# Fitting a nanobody to the acidic helix of a helix-turn-helix protein

A surface rich in carboxylates poses a problem for any binder: groups that are comfortable in water must be given new partners when they are covered. The target here, a helix-turn-helix domain protein from Clostridiaceae, mixes such groups with hydrophobic side chains along one helix, next to a short loop with exposed backbone.

Target sequence: MAWLLLKAASRKTGHPEHRLRQWCKQKKIRFNMAGNRYIINDEWLDEDLEKMALENIKPQNNKNEYGKLRKINA

Starting nanobody: QVQLQESGGGLVQPGGSLRLSCAASGRTSGIRAMGWFRQAPGKGREFVASIGSLGLLTDYTDSVKGRFTISRDNAKNTMYLQMNNLKPEDTATYYCARGMLFGFRLIEENVEHWGQGTQVTVSS

A model of the two together, with the target as the first chain:
């Protein structure tokens, strides 16, 4: 189990830091705080991103822009 | 340490079907995406298909779309690749892979563990 700062999470997943931060604020991905910095658990990150992508592909969730840019067969 | 064991490879005629399995065992730090890569003689290893940690987000290389189906059973820590309408071009060693998605697919750079490979040969 490792807790990742947004920069490391961005590097691993290919999603921009600002988007990961937005998803944390919107409670779409799980996170914790180390002082004022977001930390994301790498064991949960793939699961949370997958859930969020599926919601945006199927019924209209509101616009996080993520699902609209990533519509692929799922 | 995580070990991946492929099975289900073999010799099949064109148009035939095979189902590959990949069982994961050992210590894991969590659920990961999984996928299949393949390497034909004289070529580099190429992406075939991947599946997210929940088994819902899938992606395929274009040459196998509509013919191959990836799935997983997390209760058994096992991933599957159903290969239908096999062609001679599908002949390769197929490697099970486990790691984190990059965007919507597993890329080779993000693979944390590889299987040893299983041979699939499509020949008349």
């Amino acid at each position: 189990m490792a807790w990742l700062l947004l920069k490391a999470a961005s590097r691993k997943t290919g999603h921009p830091e600002h988007r990961l931060r937005q998803w944390c604020k919107q409670k779409k991905i799980r996170f914790n705080m180390a002082g004022n910095r977001y930390i994301i658990n790498d064991e949960w990150l793939d699961e949370d991103l997958e859930k969020m992508a599926l919601e945006n592909i199927k019924p209209q969730n509101n616009k996080n822009e993520y699902g609209k840019l990533r519509k692929i067969n799922a | 340490q995580v070990q991946l064991q492929e099975s289900g490879g073999g010799l099949v005629q064109p148009g035939g079907s095979l189902r590959l399995s990949c069982a994961a065992s050992g210590r894991t730090s969590g659920i990961r995406a999984m996928g299949w890569f393949r390497q034909a003689p004289g070529k580099g290893r190429e992406f075939v298909a991947s599946i997210g940690s929940l088994g819902l987000l899938t992606d395929y290389t274009d040459s196998v779309k509509g013919r191959f189906t990836i799935s997983r059973d997390n209760a058994k820590n096992t991933m599957y690749l159903q290969m239908n309408n096999l062609k001679p071009e599908d002949t390769a060693t197929y490697y099970c892979a486990r790691g984190m998605l990059f965007g919507f697919r597993l890329i080779e750079e993000n693979v944390e563990h590889w299987g040893q490979g299983t041979q699939v040969t499509v020949s008349s």

All structures and effects on binding described here come from computation, not from measurement. Residues are numbered sequentially along each chain, without an antibody numbering scheme.

In the starting model, the binder's R32 in CDR1 forms a salt bridge with target D42, and the CDR2 backbone hydrogen-bonds to target E50. CDR3 reaches from D46 on the target's acidic helix across to K12, T13 and G14. Each candidate carries one mutation in the binder and is compared with the reference, the best design up to that point.

## 1. S29P

S29, in CDR1, only grazes the target's M1 and E43. Proline here is predicted to be neutral, and the starting design remains the reference. The new residue makes the same faint contacts, suggesting that this part of the loop tolerates a more rigid backbone without profiting from it.

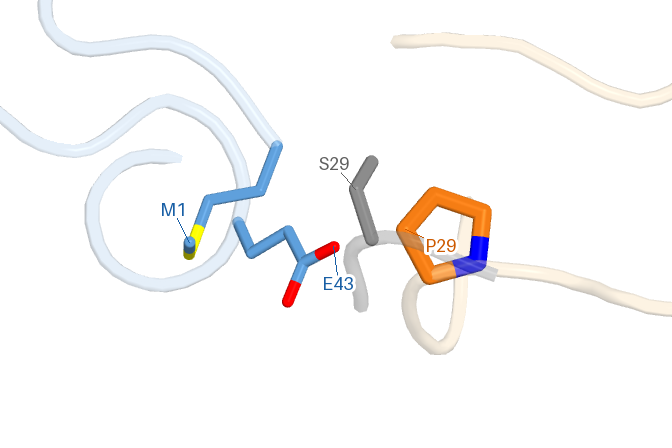
S29P near target M1 and E43, with the old side chain in gray, the new one in orange and target residues in blue. Only one of the repeated predictions is pictured each time, with dashes for its possible hydrogen bonds; the text follows the consensus of the predictions, so the two can differ.

## 2. L106F

L106 lies in CDR3 and has no persistent contact with the target. The phenylalanine candidate is predicted to bind more tightly and becomes the reference.

F106 also stays clear of the target, but the binder's F104 now rests against target H15 and L49. The benefit may therefore be indirect, with the larger ring favoring a loop shape that presents F104. Binder R32 also comes close to target K12, a pairing of like charges that is unlikely to help.

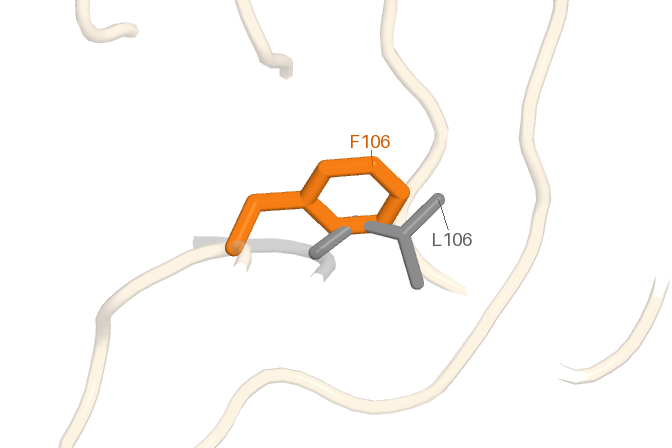
L106F, with no target residue close enough to be drawn.

## 3. F104I

The CDR3 residue F104 lies against the target's H15, L49 and A53. Replacing it with isoleucine is computed to be unfavorable, so phenylalanine stays. I104 keeps no lasting contact with the target. Although hydrophobic, the shorter, branched side chain probably cannot span the patch that a flat ring covers.

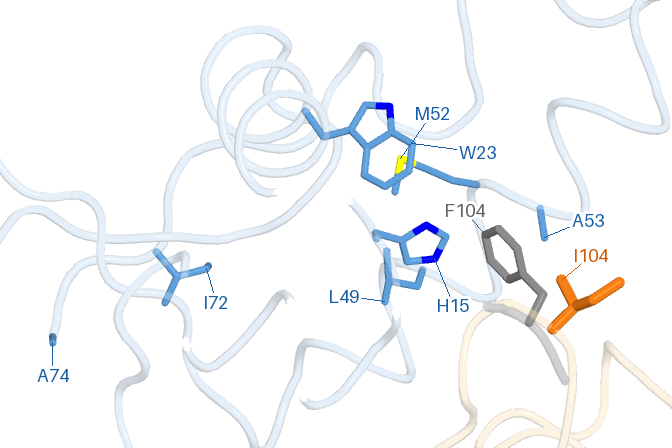
F104I among target H15, W23, L49, M52, A53, I72 and A74.

## 4. G52N

G52, in CDR2, brushes target E50. The asparagine candidate ranks far lower and is dropped. It yields no reliable model of the complex, so its contacts cannot be read. Plausibly there is no room for a side chain here, or the loop needs glycine's flexibility to direct its backbone toward E50.

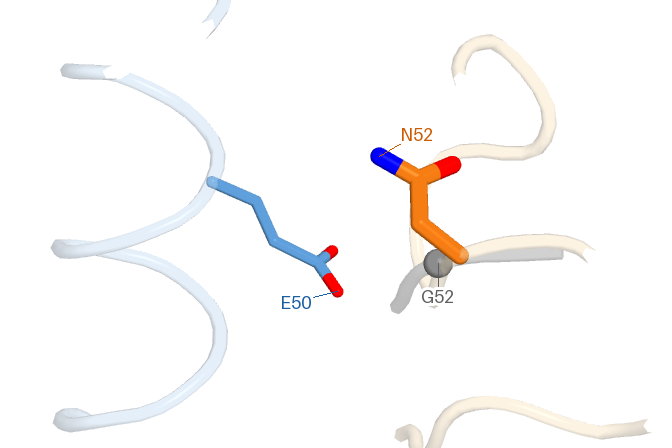
G52N beside target E50.

## 5. G30A

G30 of CDR1 makes only slight contact with target E43. Alanine leaves predicted binding about the same and is not adopted. Its methyl group sits against E43, while binder S29 gains a hydrogen bond to that glutamate and binder I31 meets target E47. These additions may be too exposed to water to be worth much.

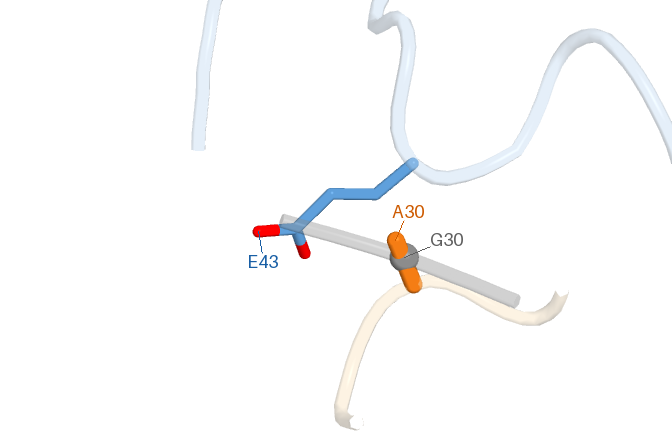
G30A next to target E43.

## 6. T58S

T58, in CDR2, forms no regular contact with the target. With serine, the candidate ranks level with the reference, which is retained. S58 skims the target's L69 and R70, and the missing methyl group apparently contributes little to recognition.

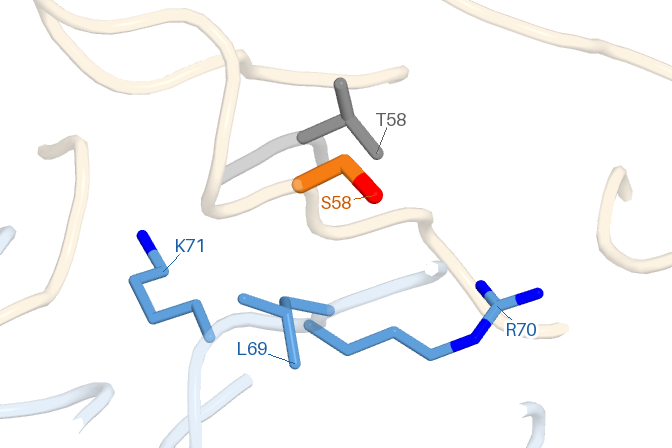
T58S with target L69, R70 and K71.

## 7. L56W

L56 of CDR2 hydrogen-bonds through its backbone to target E50 and leans on target L54. Tryptophan is expected neither to help nor to hurt, and leucine is kept.

W56 preserves both interactions, so leucine may already cover the useful surface. Elsewhere, binder D59 meets target R70, but binder R105 also approaches that arginine, and the repulsion could offset any gain.

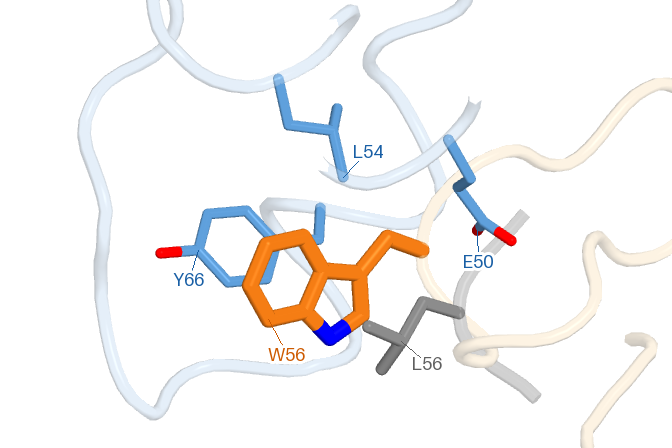
L56W with target E50, L54 and Y66.

## 8. M100L

M100, in CDR3, nestles against the target's K12, L45 and D46. The leucine candidate is predicted to bind more weakly and is set aside. Its placement on the target is too uncertain to interpret. Since both residues are hydrophobic and similar in size, shape may matter: methionine's flexible, unbranched chain could fit where a forked one does not.

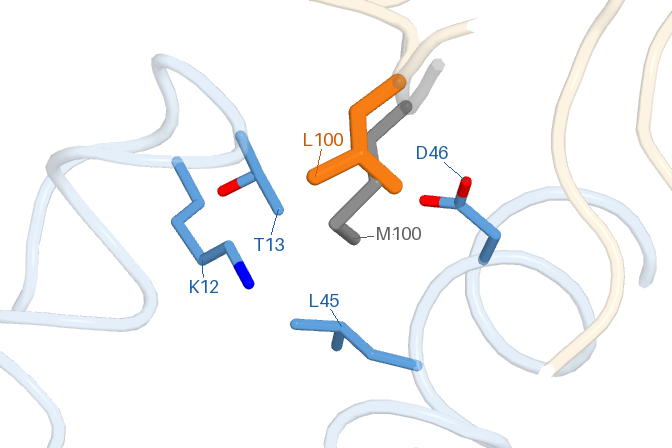
M100L with target K12, T13, L45 and D46.

## 9. S29K

In the current reference, S29 lightly touches target E43. Lysine is computed to make no appreciable difference, so serine remains. K29 makes the same marginal contact and forms no salt bridge. A positive charge near an acidic surface seems to offer little when it is not held against a partner.

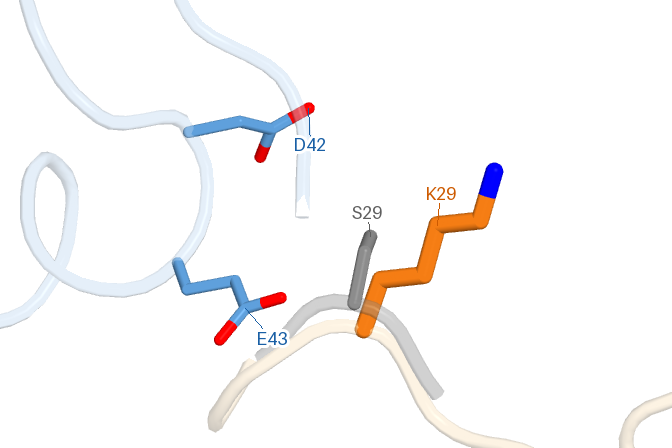
S29K near target D42 and E43.

## 10. G103L

G103, in CDR3, shares a backbone-to-backbone hydrogen bond with target T13. Leucine is predicted to be beneficial, and the reference now carries L106F/G103L.

L103 keeps the hydrogen bond and lays its side chain over target G14 and H15. The likely gain is newly buried surface at no cost to the backbone pairing. Because G14 has no side chain, the target's loop is open to close approach by a nonpolar group.

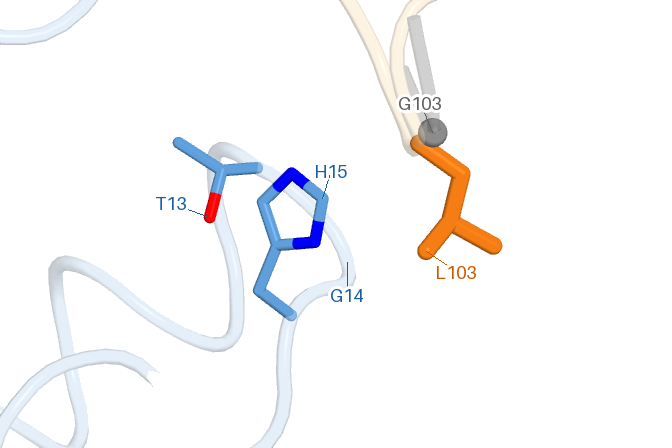
G103L against target T13, G14 and H15.

## 11. S53A

S53 of CDR2 hydrogen-bonds to the backbone of target E47, and to target E50 through both its side chain and its backbone. The computed effect of alanine is neutral, and the reference stands. A53 retains only the backbone bond to E50. The hydroxyl's bonds may do little more than repay the cost of removing it from water.

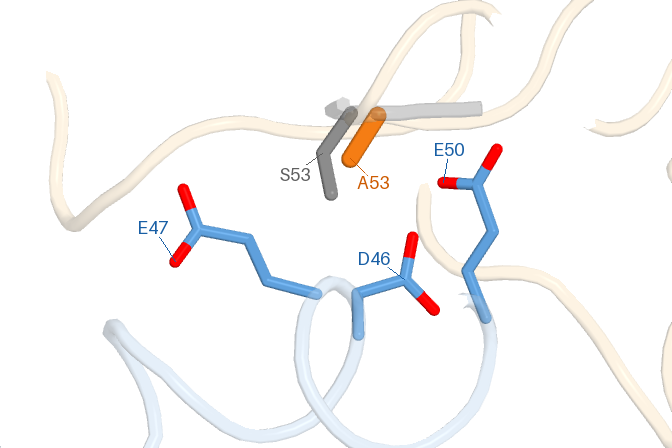
S53A with target D46, E47 and E50.

## 12. I31L

I31, in CDR1, is in glancing contact with the target's E43 and D46. The leucine candidate ranks about the same and is not taken forward. L31 adds a faint touch on target E47, but neither isomer seems engaged enough for its branching to matter.

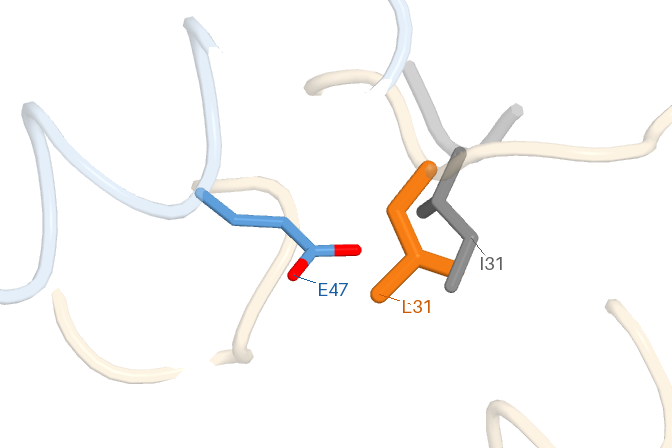
I31L near target E47.

## 13. A33H

A33 of CDR1 hydrogen-bonds to target D46 through its backbone. Histidine is computed to be favorable and joins L106F/G103L in the new reference.

H33 keeps that bond, adds a side-chain hydrogen bond to D46, and fits against both D46 and target E50. An imidazole probably suits this spot because it supplies a donor to the carboxylate it covers.

The surroundings adjust too. Binder S29 gains a hydrogen bond to target D42, and binder L101 and F104 gain contact with target L49 and W23, respectively. Binder L56 loses its backbone bond to E50. The predicted benefit may reflect this whole rearrangement.

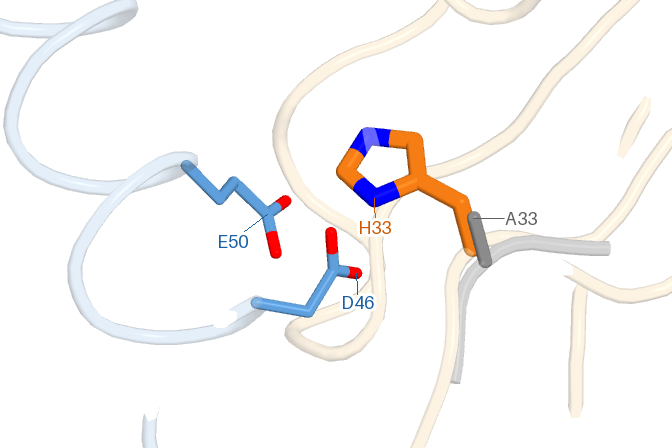
A33H with target D46 and E50.

## 14. I31L

With H33 now nearby, I31 still just skims target E43 and D46. On this background, leucine is predicted to be neutral, and isoleucine stays. L31 makes the same light contacts, which supports the view that this position is peripheral.

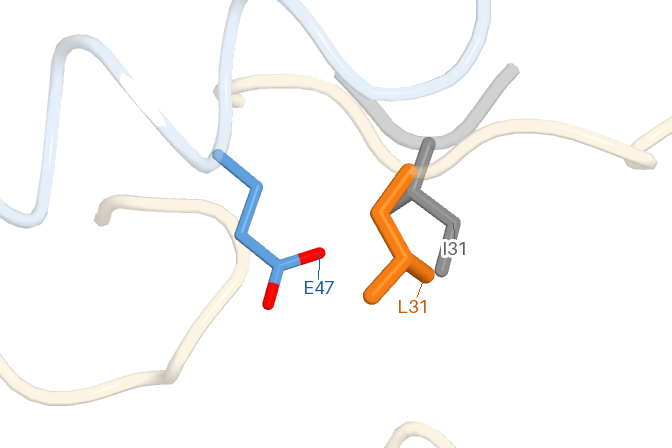
I31L in the H33 background, near target E47.

## 15. F102L

F102, in CDR3, covers the target's T13 and G14. Leucine is expected to hurt binding severely, and the reference is unchanged. L102 reaches T13 but not G14, and binder L101 loses its contact with target L49. The broad ring probably both covers the target's loop and helps seat the neighboring part of CDR3.

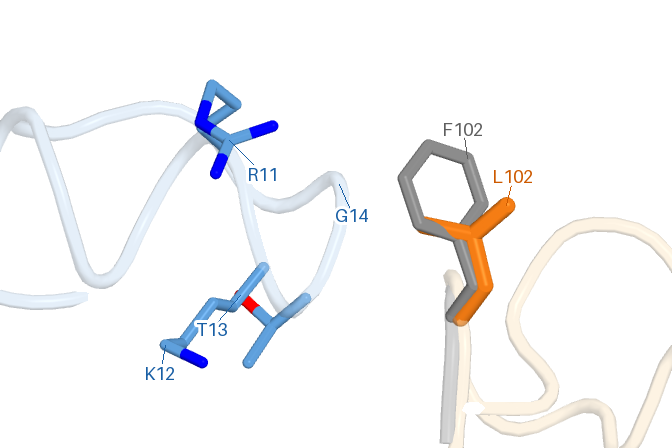
F102L with target R11, K12, T13 and G14.

## 16. G99R

G99, near the base of CDR3, makes marginal contact with target D46. Arginine is predicted to be strongly deleterious and is discarded. No dependable binding arrangement emerges, so the cause is uncertain. Although its charge complements aspartate, arginine may be too bulky for this position or may distort the loop.

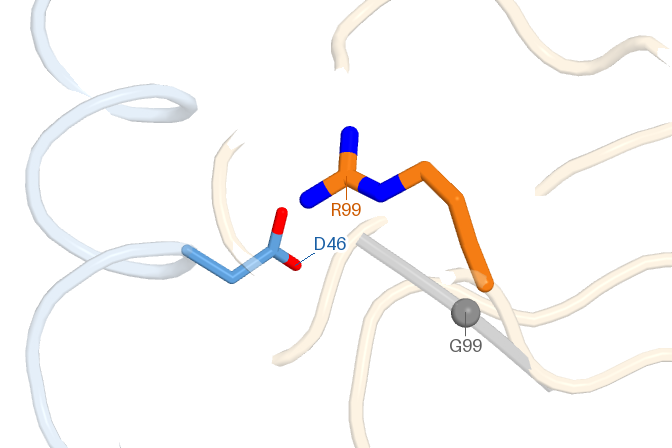
G99R laid onto the earlier design's pose, beside target D46.

## 17. M100E

M100 still sits against the target's K12, L45 and D46. The glutamate candidate is predicted to bind far more weakly, so methionine is retained.

E100 forms a salt bridge with K12 but loses L45 and D46, and the binder shifts on the target. Binder L56 regains its backbone bond to target E50, while CDR1 loses hydrogen bonds from S29 and R32 to target D42 and from the H33 backbone to target D46. A carboxylate is probably ill suited to lying between a leucine and an aspartate. Together with M100L, this suggests that the site selects for both nonpolar character and shape.

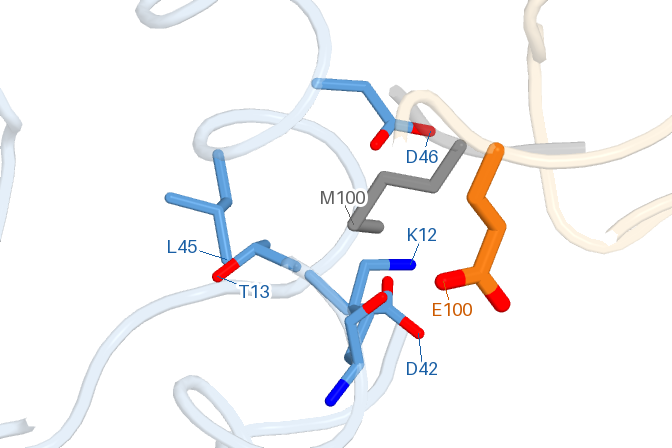
M100E with target K12, T13, D42, L45 and D46.

## What the target asks of a binder

The best design is A33H/G103L/L106F. It ranks far higher than the starting nanobody, and its interface is modelled with confidence.

Final sequence: QVQLQESGGGLVQPGGSLRLSCAASGRTSGIRHMGWFRQAPGKGREFVASIGSLGLLTDYTDSVKGRFTISRDNAKNTMYLQMNNLKPEDTATYYCARGMLFLFRFIEENVEHWGQGTQVTVSS

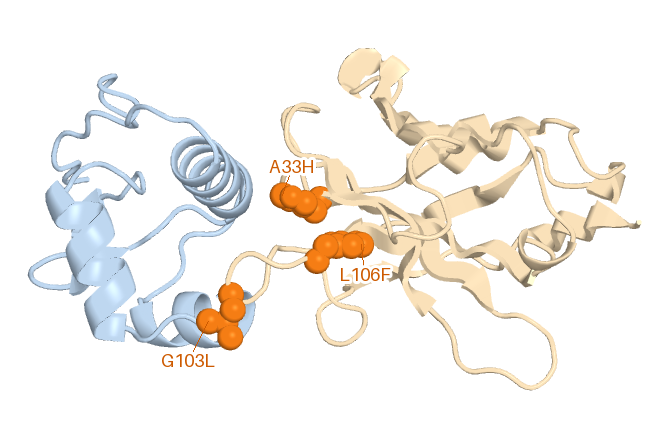
The whole final complex, with the target in pale blue, the binder in pale orange and side chains that differ from the start as orange spheres.

Along the acidic helix, the predictions favor well-placed hydrogen-bond donors. Histidine at binder position 33 and the L101 backbone engage target D46, while the backbone of binder S53, L54 and L57 holds target E50. Binder R32 pairs with target D42, although no candidate tests it.

In CDR3, they favor nonpolar side chains of particular shapes. Methionine at 100 fits against target K12, L45 and D46. Phenylalanine at 102 and leucine at 103 cover the target's T13 to H15 stretch, and phenylalanine at 104 meets target H15, W23, L49 and M52. Phenylalanine at 106 appears to help without touching the target.

The mutations tried at binder positions 29, 30, 31, 53, 56 and 58 change predicted binding little. The predictions argue against trading the rings at 102 and 104 for smaller aliphatic groups, putting a branched or acidic residue at 100, and replacing the glycines at 52 and 99 with larger residues, even one whose charge complements the target.